Q: What surface does this antibody Fv cover? The target is DNA polymerase subunit beta from the TACK group, possibly just one domain.

Target: MKYDDILEEVKRYLGRLSKRVEVKEAYLFGSTARGDRLMSSDVDLLIISPSVENMRPDERIRLVHTAWKYRLPADIFILTPAEFEYLKDKSVVLRDASKYWVKIL

Starting binder: VH: QVQLQESGPGLVKPSQTLSLTCSFSGFSLSTANQGVGWIRQPSGKGLEWLAHIDDEDEKAYNPSLKSRLTISKDTSKNQVSLKITSVTAADTAVYFCAHLDILTRSFDYWGQGTLVTVSS VL: DIQMTQSTSSLSASVGDRVTITCRASQSIVGRLNWYQQKPGKAVKLLIYYASNLASGVPSRFSGSGSGTDYTLTISSLQQEDFATYFCQQYYEDIFTFGQGTKLEIK

Predicted complex (target, then binder):
């Protein structure tokens, strides 16, 4: 499975998700973005959407995984723009990912 | 240099089926997040969305017209077709096809439109 | 169905004026709104997507704002080429509805 195939499927996923929420930005991270992915590695996505401001964490998890149709498992995180601005310098995970993540959108 | 061009019959009799074709260039429905939609405008009136189809063959129809509409695509020919059954004078309009950006849900490039008149 | 109302069907203004065109939805559309410009003999042009984002190639004198049910398109200094009909379009839940249009005419 090549990186370009994963990227194309992520783009299609974002199109499906956009029926439910506005997608402002999206980032691919984890082993797929670093180029060291294993065959069974998860696809790691960060999505920025103003539409989820009033959603509980469990509602967000359900929302983002409903449109995922690709055969590889995915870890998908969704934040509002305000949450993203607050966390990008304060979260160890986001600071580490930001050094190598691929902006898709 | 995205371009779209509508073609249709010009004149259709009541109760017949109206068939429209959109031919386009500068994008492909084999590429992620591409769509084509149909919008019509009766003379001197506003715009009315009819249907759209995307690269994954996902379709949406105006609910008030859904029973009369069929949208389809031929990706290899860069064409999208719309059929409207059982036409009446109310279907007289200029018909546009337009590129739909799936991510923004916006029609960012439009054809120039084709007039269809429904008359006995 | 969500109805989109542009309460003003026609507006007269002079070159250089600041012009505001309004659009109201029958229920909240959560910013899922685009603006279009239509001129006779020309292809319809996208101006604004997602309430406030300027489309590619659109002059910066155009701006959009609003939330919930109430949205506006603003032209900060009207130019001769801006005389046209303007439509809003909502896309909440993938159902597309246009406003009736506002024709902007030279005073």
């Amino acid at each position: 499975m090549k990186y370009d195939d994963i990227l194309e499927e992520v783009k299609r996923y974002l199109g499906r998700l956009s029926k439910r929420v506005e997608v402002k930005e999206a980032y691919l991270f984890g082993s797929t973005a670093r180029g060291d992915r294993l065959m069974s590695s998860d696809v790691d996505l960060l999505i920025i959407s103003p539409s989820v401001e009033n959603m509980r964490p469990d509602e967000r998890i359900r929302l983002v995984h409903t449109a995922w149709k690709y055969r590889l498992p995915a870890d998908i995180f969704i934040l509002t723009p305000a949450e993203f601005e607050y966390l990008k310098d304060k979260s160890v995970v986001l600071r580490d990912a930001s050094k190598y993540w691929v902006k898709i959108l | 240099q995205v371009q779209l061009q509508e073609s249709g019959p010009g004149l259709v009799k009541p109760s017949q089926t109206l068939s429209l074709t959109c031919s386009f260039s500068g994008f492909s429905l084999s590429t992620a997040n591409q769509g084509v939609g149909w919008i019509r405008q009766p003379s001197g009136k506003g715009l009315e969305w009819l249907a759209h189809i995307d690269d994954e063959d996902e379709k949406a129809y105006n609910p008030s017209l859904k029973s009369r509409l069929t949208i389809s695509k031929d990706t290899s020919k860069n064409q999208v077709s719309l059929k409207i059954t059982s036409v009446t004078a109310a279907d007289t309009a200029v018909y546009f096809c337009a590129h739909l950006d799936i991510l923004t849900r916006s029609f960012d490039y439009w054809g120039q439109g084709t007039l269809v008149t429904v008359s006995s | 169905d969500i109805q989109m109302t542009q309460s003003t069907s026609s507006l007269s203004a002079s070159v250089g004026d600041r012009v505001t065109i309004t659009c109201r939805a029958s229920q909240s559309i959560v910013g899922r709104l685009n603006w279009y410009q239509q001129k006779p003999g020309k292809a319809v042009k996208l101006l604004i997507y997602y309430a406030s984002n300027l489309a590619s190639g659109v002059p910066s004198r155009f701006s959009g704002s609003g939330s919930g049910t109430d949205y506006t398109l603003t032209i900060s200094s009207l130019q001769q080429e801006d005389f046209a009909t303007y439509f809003c379009q909502q896309y909440y839940e993938d159902i597309f509805t246009f406003g009736q249009g506002t024709k902007l005419e030279i005073k």

A: Mainly a positively charged helical face, from target E8 to R20, and the loop that follows. Numbering is sequential along the target, heavy chain (HC) and light chain (LC). All structures and binding effects here are computed, not measured.

Q: Suppose HC I to S at position 102 and LC Y to H at position 50 are present. Is the binder poorer?

A: HC I102 rests on target G15, its backbone hydrogen-bonding to S18; LC Y50 lies against target E22 and P50. The pair gives a better predicted binder and becomes the reference, the design to build on and beat. HC S102 only grazes the target, while LC H50 hydrogen-bonds to target E22. That bond may help, but neither mutation is tested alone.

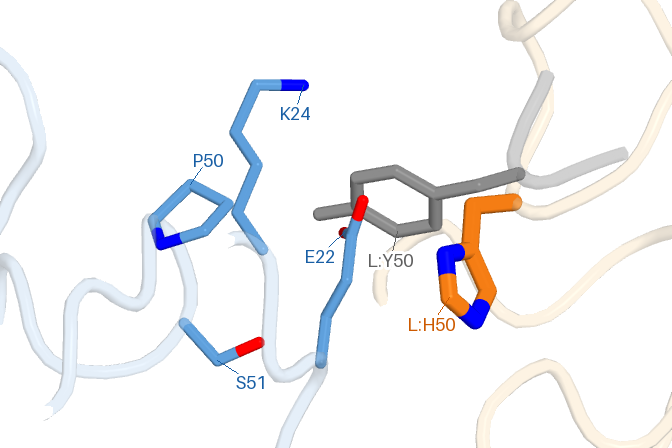
LC Y to H at position 50 near target E22 and P50, with the old side chain gray, the new orange and target residues blue. In every panel, a dashed line is a polar contact in that particular model; the description keeps to bonds found in a majority of the models.

Q: Tell me if HC A to S at position 32 compromises binding.

A: The alanine touches target R12, and its backbone bonds to E8. Predicted binding is compromised, so the reference stays. Serine hydrogen-bonds to target E8 and still touches R12, but perhaps that does not repay stripping water from its hydroxyl.

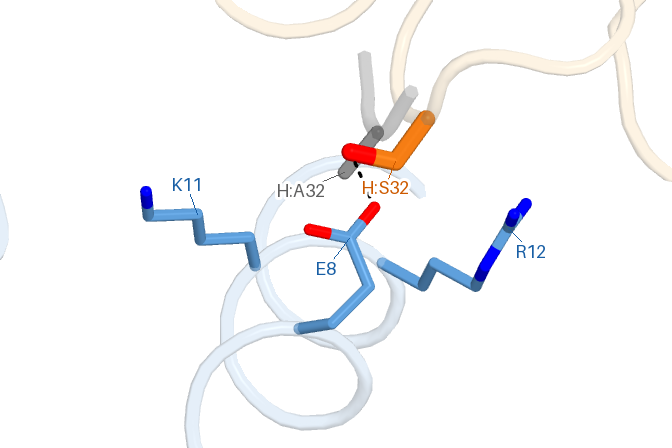
HC A to S at position 32 near target E8, K11 and R12.

Q: I only have budget for improvements. Do HC D to I at position 54 and HC L to I at position 103 qualify together?

A: HC D54 grazes target K19; HC L103 nestles against target L14 and L105, its backbone bonding to S18. They don't qualify; predicted binding falls sharply. No reliable bound arrangement emerges, so contacts cannot show which mutation is responsible.

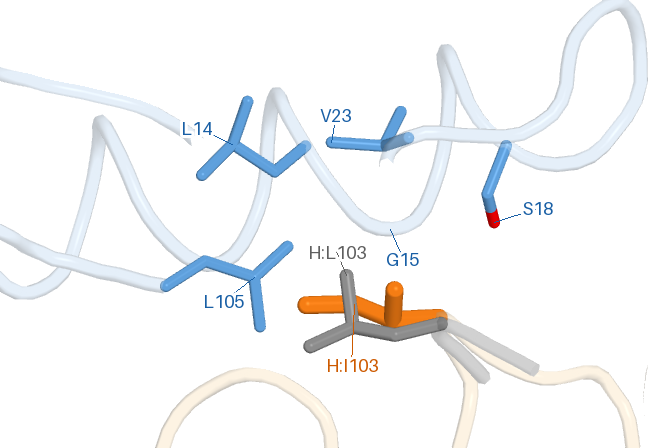
HC L to I at position 103 near target L14, S18 and L105.

Q: Where does LC I to G at position 29 land relative to the reference?

A: The isoleucine has no lasting target contact. The candidate is predicted to land above the reference and replaces it. Glycine makes no lasting contact either, but HC E58 gains a salt bridge to target K19, and HC S102 and R105 gain hydrogen bonds to target S18 and G15, respectively. A more flexible loop may let the antibody settle differently.

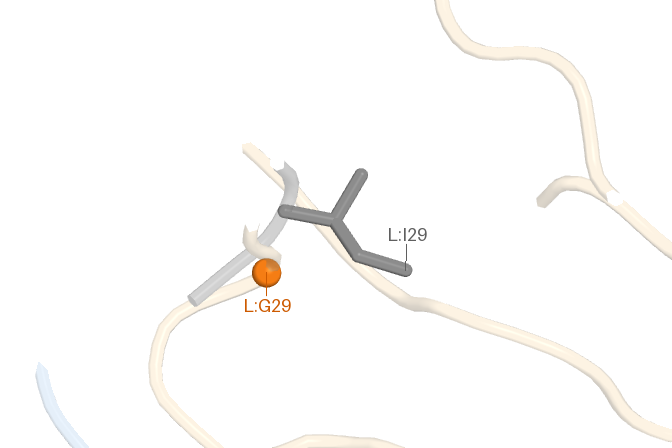
LC I to G at position 29, with no target residue close enough to draw.

Q: Suppose we have HC S to G at position 30. Is binding poorer?

A: The serine's backbone hydrogen-bonds to target R12. Predicted binding is about as good as before, and the reference stays. Glycine keeps the bond, which needs no side chain.

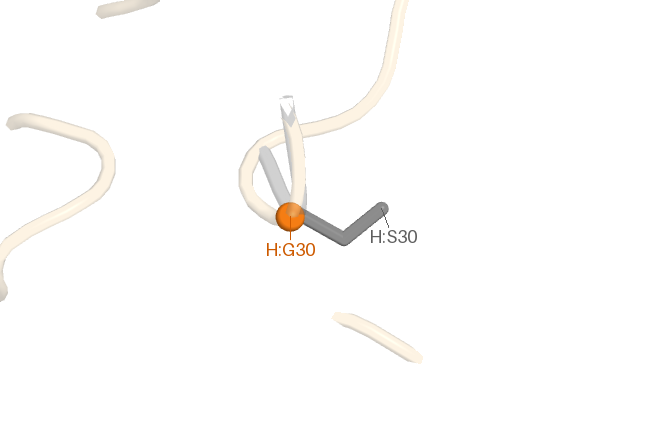
HC S to G at position 30, with no target residue drawn.

Q: Tell me if HC Q to M at position 34 compromises binding.

A: The glutamine does not consistently reach the target. Modelled binding is intact but no better, so glutamine stays. Methionine also lacks a stable contact, probably explaining the tie.

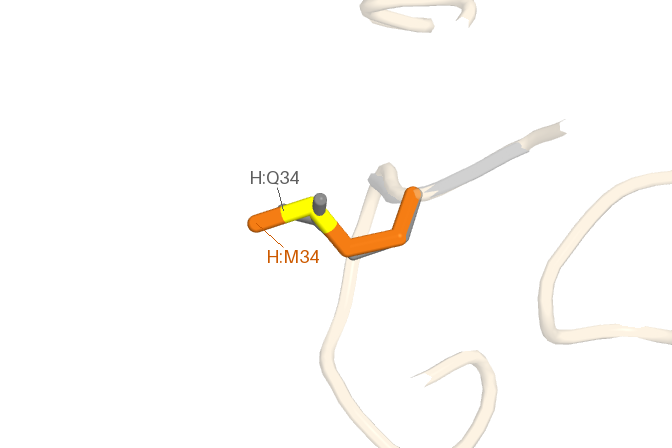
HC Q to M at position 34, with no target residue close enough to draw.

Q: Does LC V to Q at position 30 earn a place in my budget?

A: The valine leans on target S51. The mutation doesn't qualify; predicted binding is flat. Glutamine keeps that contact, and LC R32 gains a bond to the target V21 backbone, apparently without net benefit.

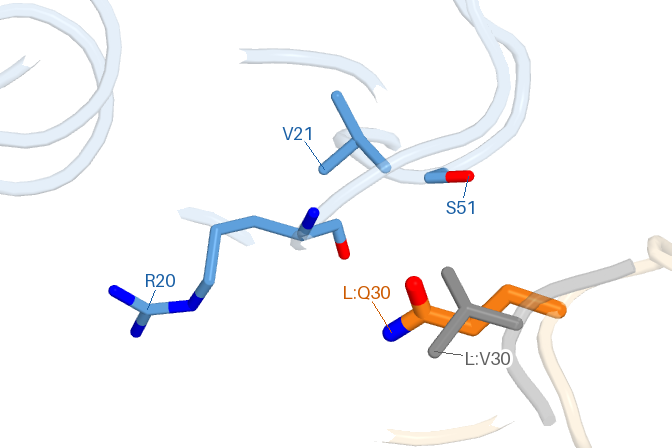
LC V to Q at position 30 near target R20, V21 and S51.

Q: Where does a candidate with LC G to D at position 31 and LC R to V at position 32 land?

A: LC G31 skims target E22; LC R32 lies against target V21 and E22 and bonds to the S18 backbone. The candidate is computed to land below the reference and is dropped. LC D31 only brushes target R20 through E22 and S51, and LC V32 scarcely reaches target E22. Losing arginine's reach may matter, though the effects cannot be separated.

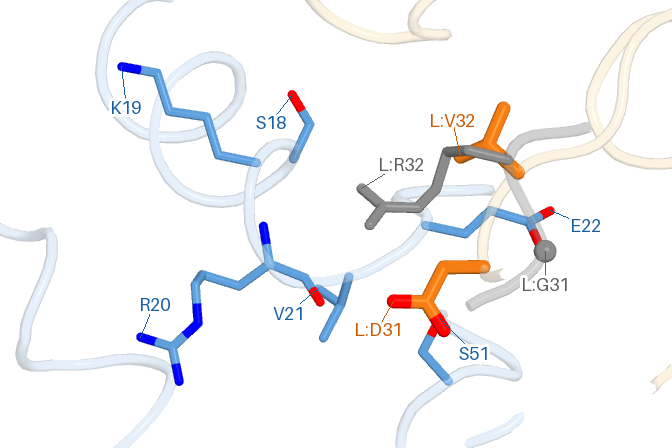
LC G to D at position 31 and R to V at position 32 near target R20, V21 and E22.

Q: Suppose LC E to W at position 93 is present. Is the binder poorer?

A: The glutamate has no persistent target contact. Yes, the prediction is poorer, so glutamate stays. Tryptophan reaches target R20 and HC R105 now rests on target S18, but HC E56 leaves target R12, and HC S102 and R105 lose their bonds to target S18 and G15. The bulky ring may displace the HC.

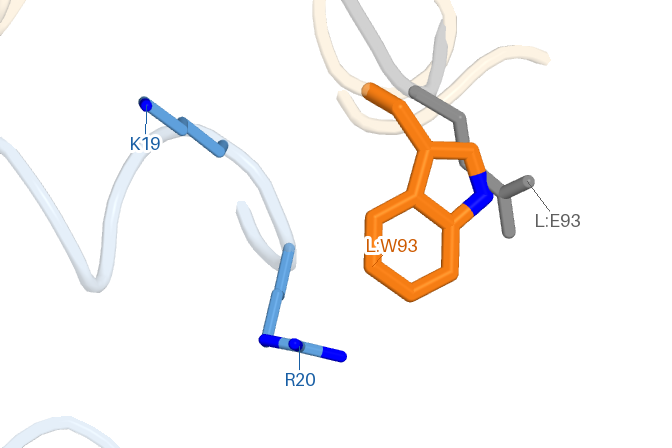
LC E to W at position 93 near target K19 and R20.

Q: Tell me if HC A to N at position 32 compromises binding.

A: In this reference, the alanine sits against target K11 and R12. Yes, predicted binding suffers, and the mutation is dropped. Asparagine hydrogen-bonds to target E8 and R12, but HC S30 and E56 lose contacts with target R12, and HC L103 leaves target L105. The new bonds seem to cost the surrounding fit.

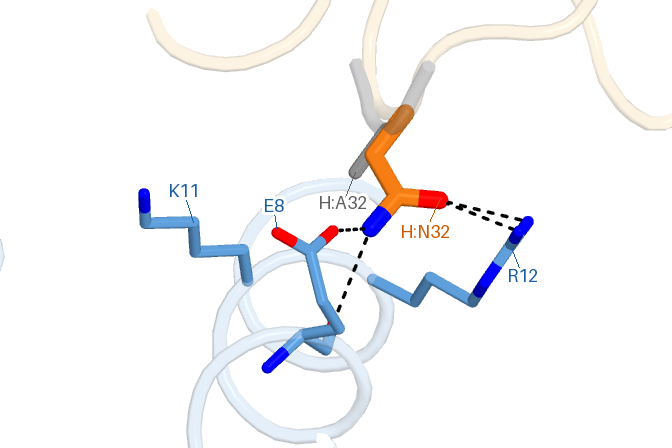
HC A to N at position 32 near target E8, K11 and R12.

Q: With my budget limited to improvements, does HC A to K at position 32 qualify?

A: This replaces the same alanine against target K11 and R12. It doesn't; expected binding drops steeply. Lysine touches both, plus target E8, while HC S30 and E56 again lose contacts with target R12. A long, positive side chain probably crowds and repels these basic neighbours.

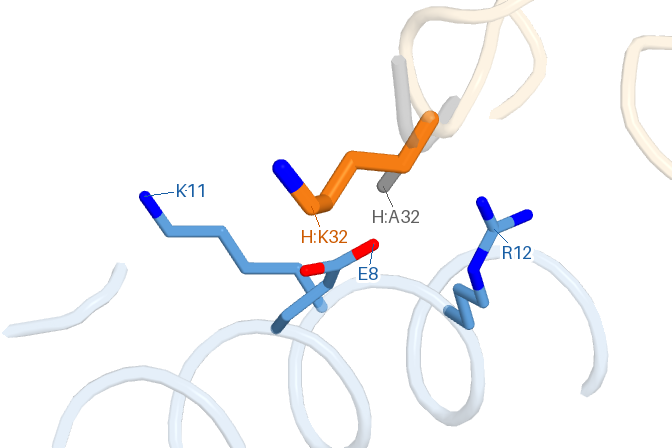
HC A to K at position 32 near target E8, K11 and R12.

Q: Where does HC R to E at position 105 land?

A: The arginine hydrogen-bonds to target S18 and the G15 backbone. The candidate is predicted to land far below the reference, which stays. Glutamate hardly meets the helix, and although HC L103 gains a bond to target S18, HC S102 loses its own and HC E58 loses its salt bridge to target K19. An acid might seem suited to this basic surface, but it likely lacks the necessary reach and hydrogen-bond donors.

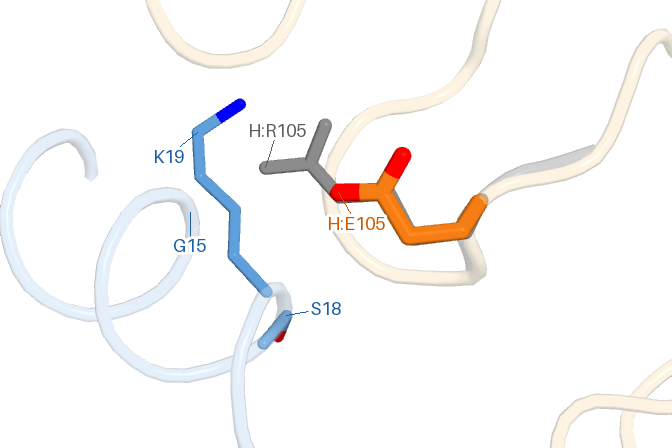
HC R to E at position 105 near target G15, S18 and K19.

Q: Suppose LC R to F at position 32 is present. Is the binder poorer?

A: The arginine contacts target V21 and E22 and bonds to the S18 backbone. No, the candidate is predicted to bind better and becomes the reference. Phenylalanine lies across target K19, R20 and V21, and LC N53 gains a bond to target E22, though HC S102 and R105 lose theirs to target S18. The ring plausibly supplies broad packing without placing positive charge beside basic residues.

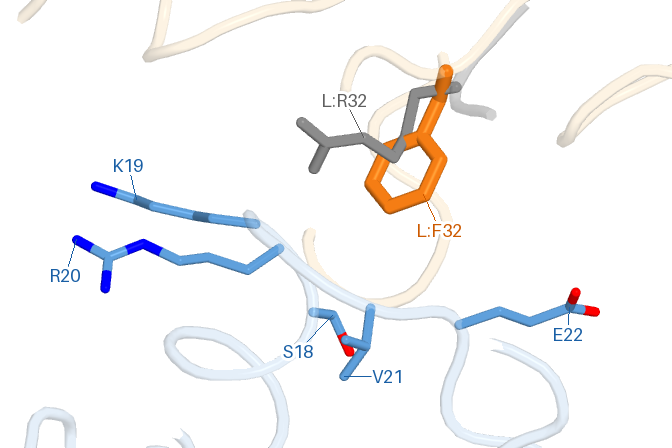
LC R to F at position 32 near target K19, R20 and V21, with the old binder laid onto the new pose.

Q: Tell me if HC L to W at position 103 with LC H to R at position 50 compromises binding.

A: HC L103 meets target L14 and L105, and LC H50 touches target E22. Yes, predicted binding is severely compromised, and neither mutation is kept. The bound arrangement is too uncertain to explain why.

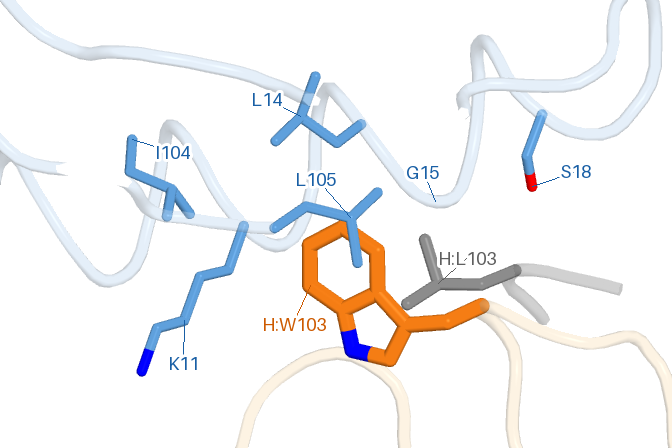
HC L to W at position 103 near target L14 and L105.

Q: On the current reference, does HC A to S at position 32 qualify for my budget?

A: The alanine still rests against target K11 and R12. It doesn't qualify; predicted binding goes down. Serine bonds to target E8 and touches R12 but no longer K11, again suggesting that added hydrogen bonding cannot replace alanine's fit.

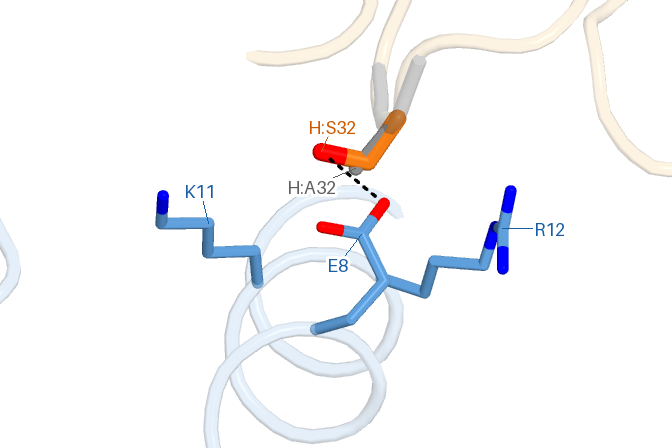
HC A to S at position 32 near target E8, K11 and R12.

Q: Which design is best overall?

A: The one carrying HC I to S at position 102, plus LC I to G at position 29, R to F at position 32 and Y to H at position 50. It is predicted to bind far better than the start, with moderate confidence in its interface.

Final binder: VH: QVQLQESGPGLVKPSQTLSLTCSFSGFSLSTANQGVGWIRQPSGKGLEWLAHIDDEDEKAYNPSLKSRLTISKDTSKNQVSLKITSVTAADTAVYFCAHLDSLTRSFDYWGQGTLVTVSS VL: DIQMTQSTSSLSASVGDRVTITCRASQSGVGFLNWYQQKPGKAVKLLIYHASNLASGVPSRFSGSGSGTDYTLTISSLQQEDFATYFCQQYYEDIFTFGQGTKLEIK

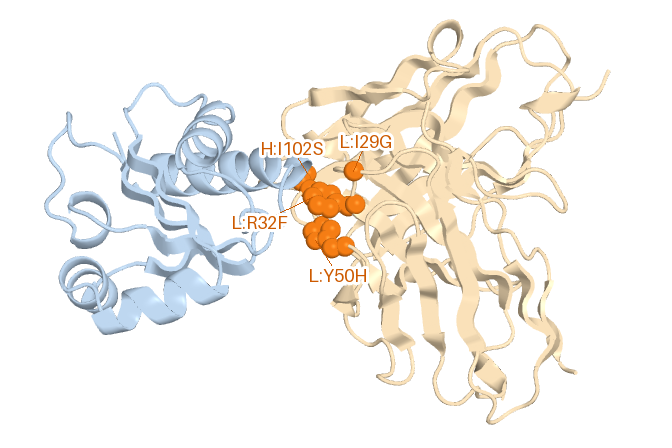
The final complex, with the target pale blue, the binder pale orange and side chains that differ from the start as orange spheres.

Q: What does this target want from a binder?

A: The predictions favor acids facing its basic helix: HC D55, E56 and E58 pair with target R12, R16 and K19, and LC D94 also meets target K19. They favor a small, nonpolar alanine at HC 32, arginine at HC 105 to bond to the target backbone, and a neutral aromatic ring at LC 32. HC L103 covers the hydrophobic target L14 and L105, while polar LC H50 and N53 meet target E22, though no mutation isolates their contributions. Glycine at LC 29 appears to help indirectly.

They disfavor larger or polar residues at HC 32, glutamate at HC 105 and tryptophan at LC 93. Both paired mutations replacing HC L103 fare far worse in prediction, so that position warrants caution.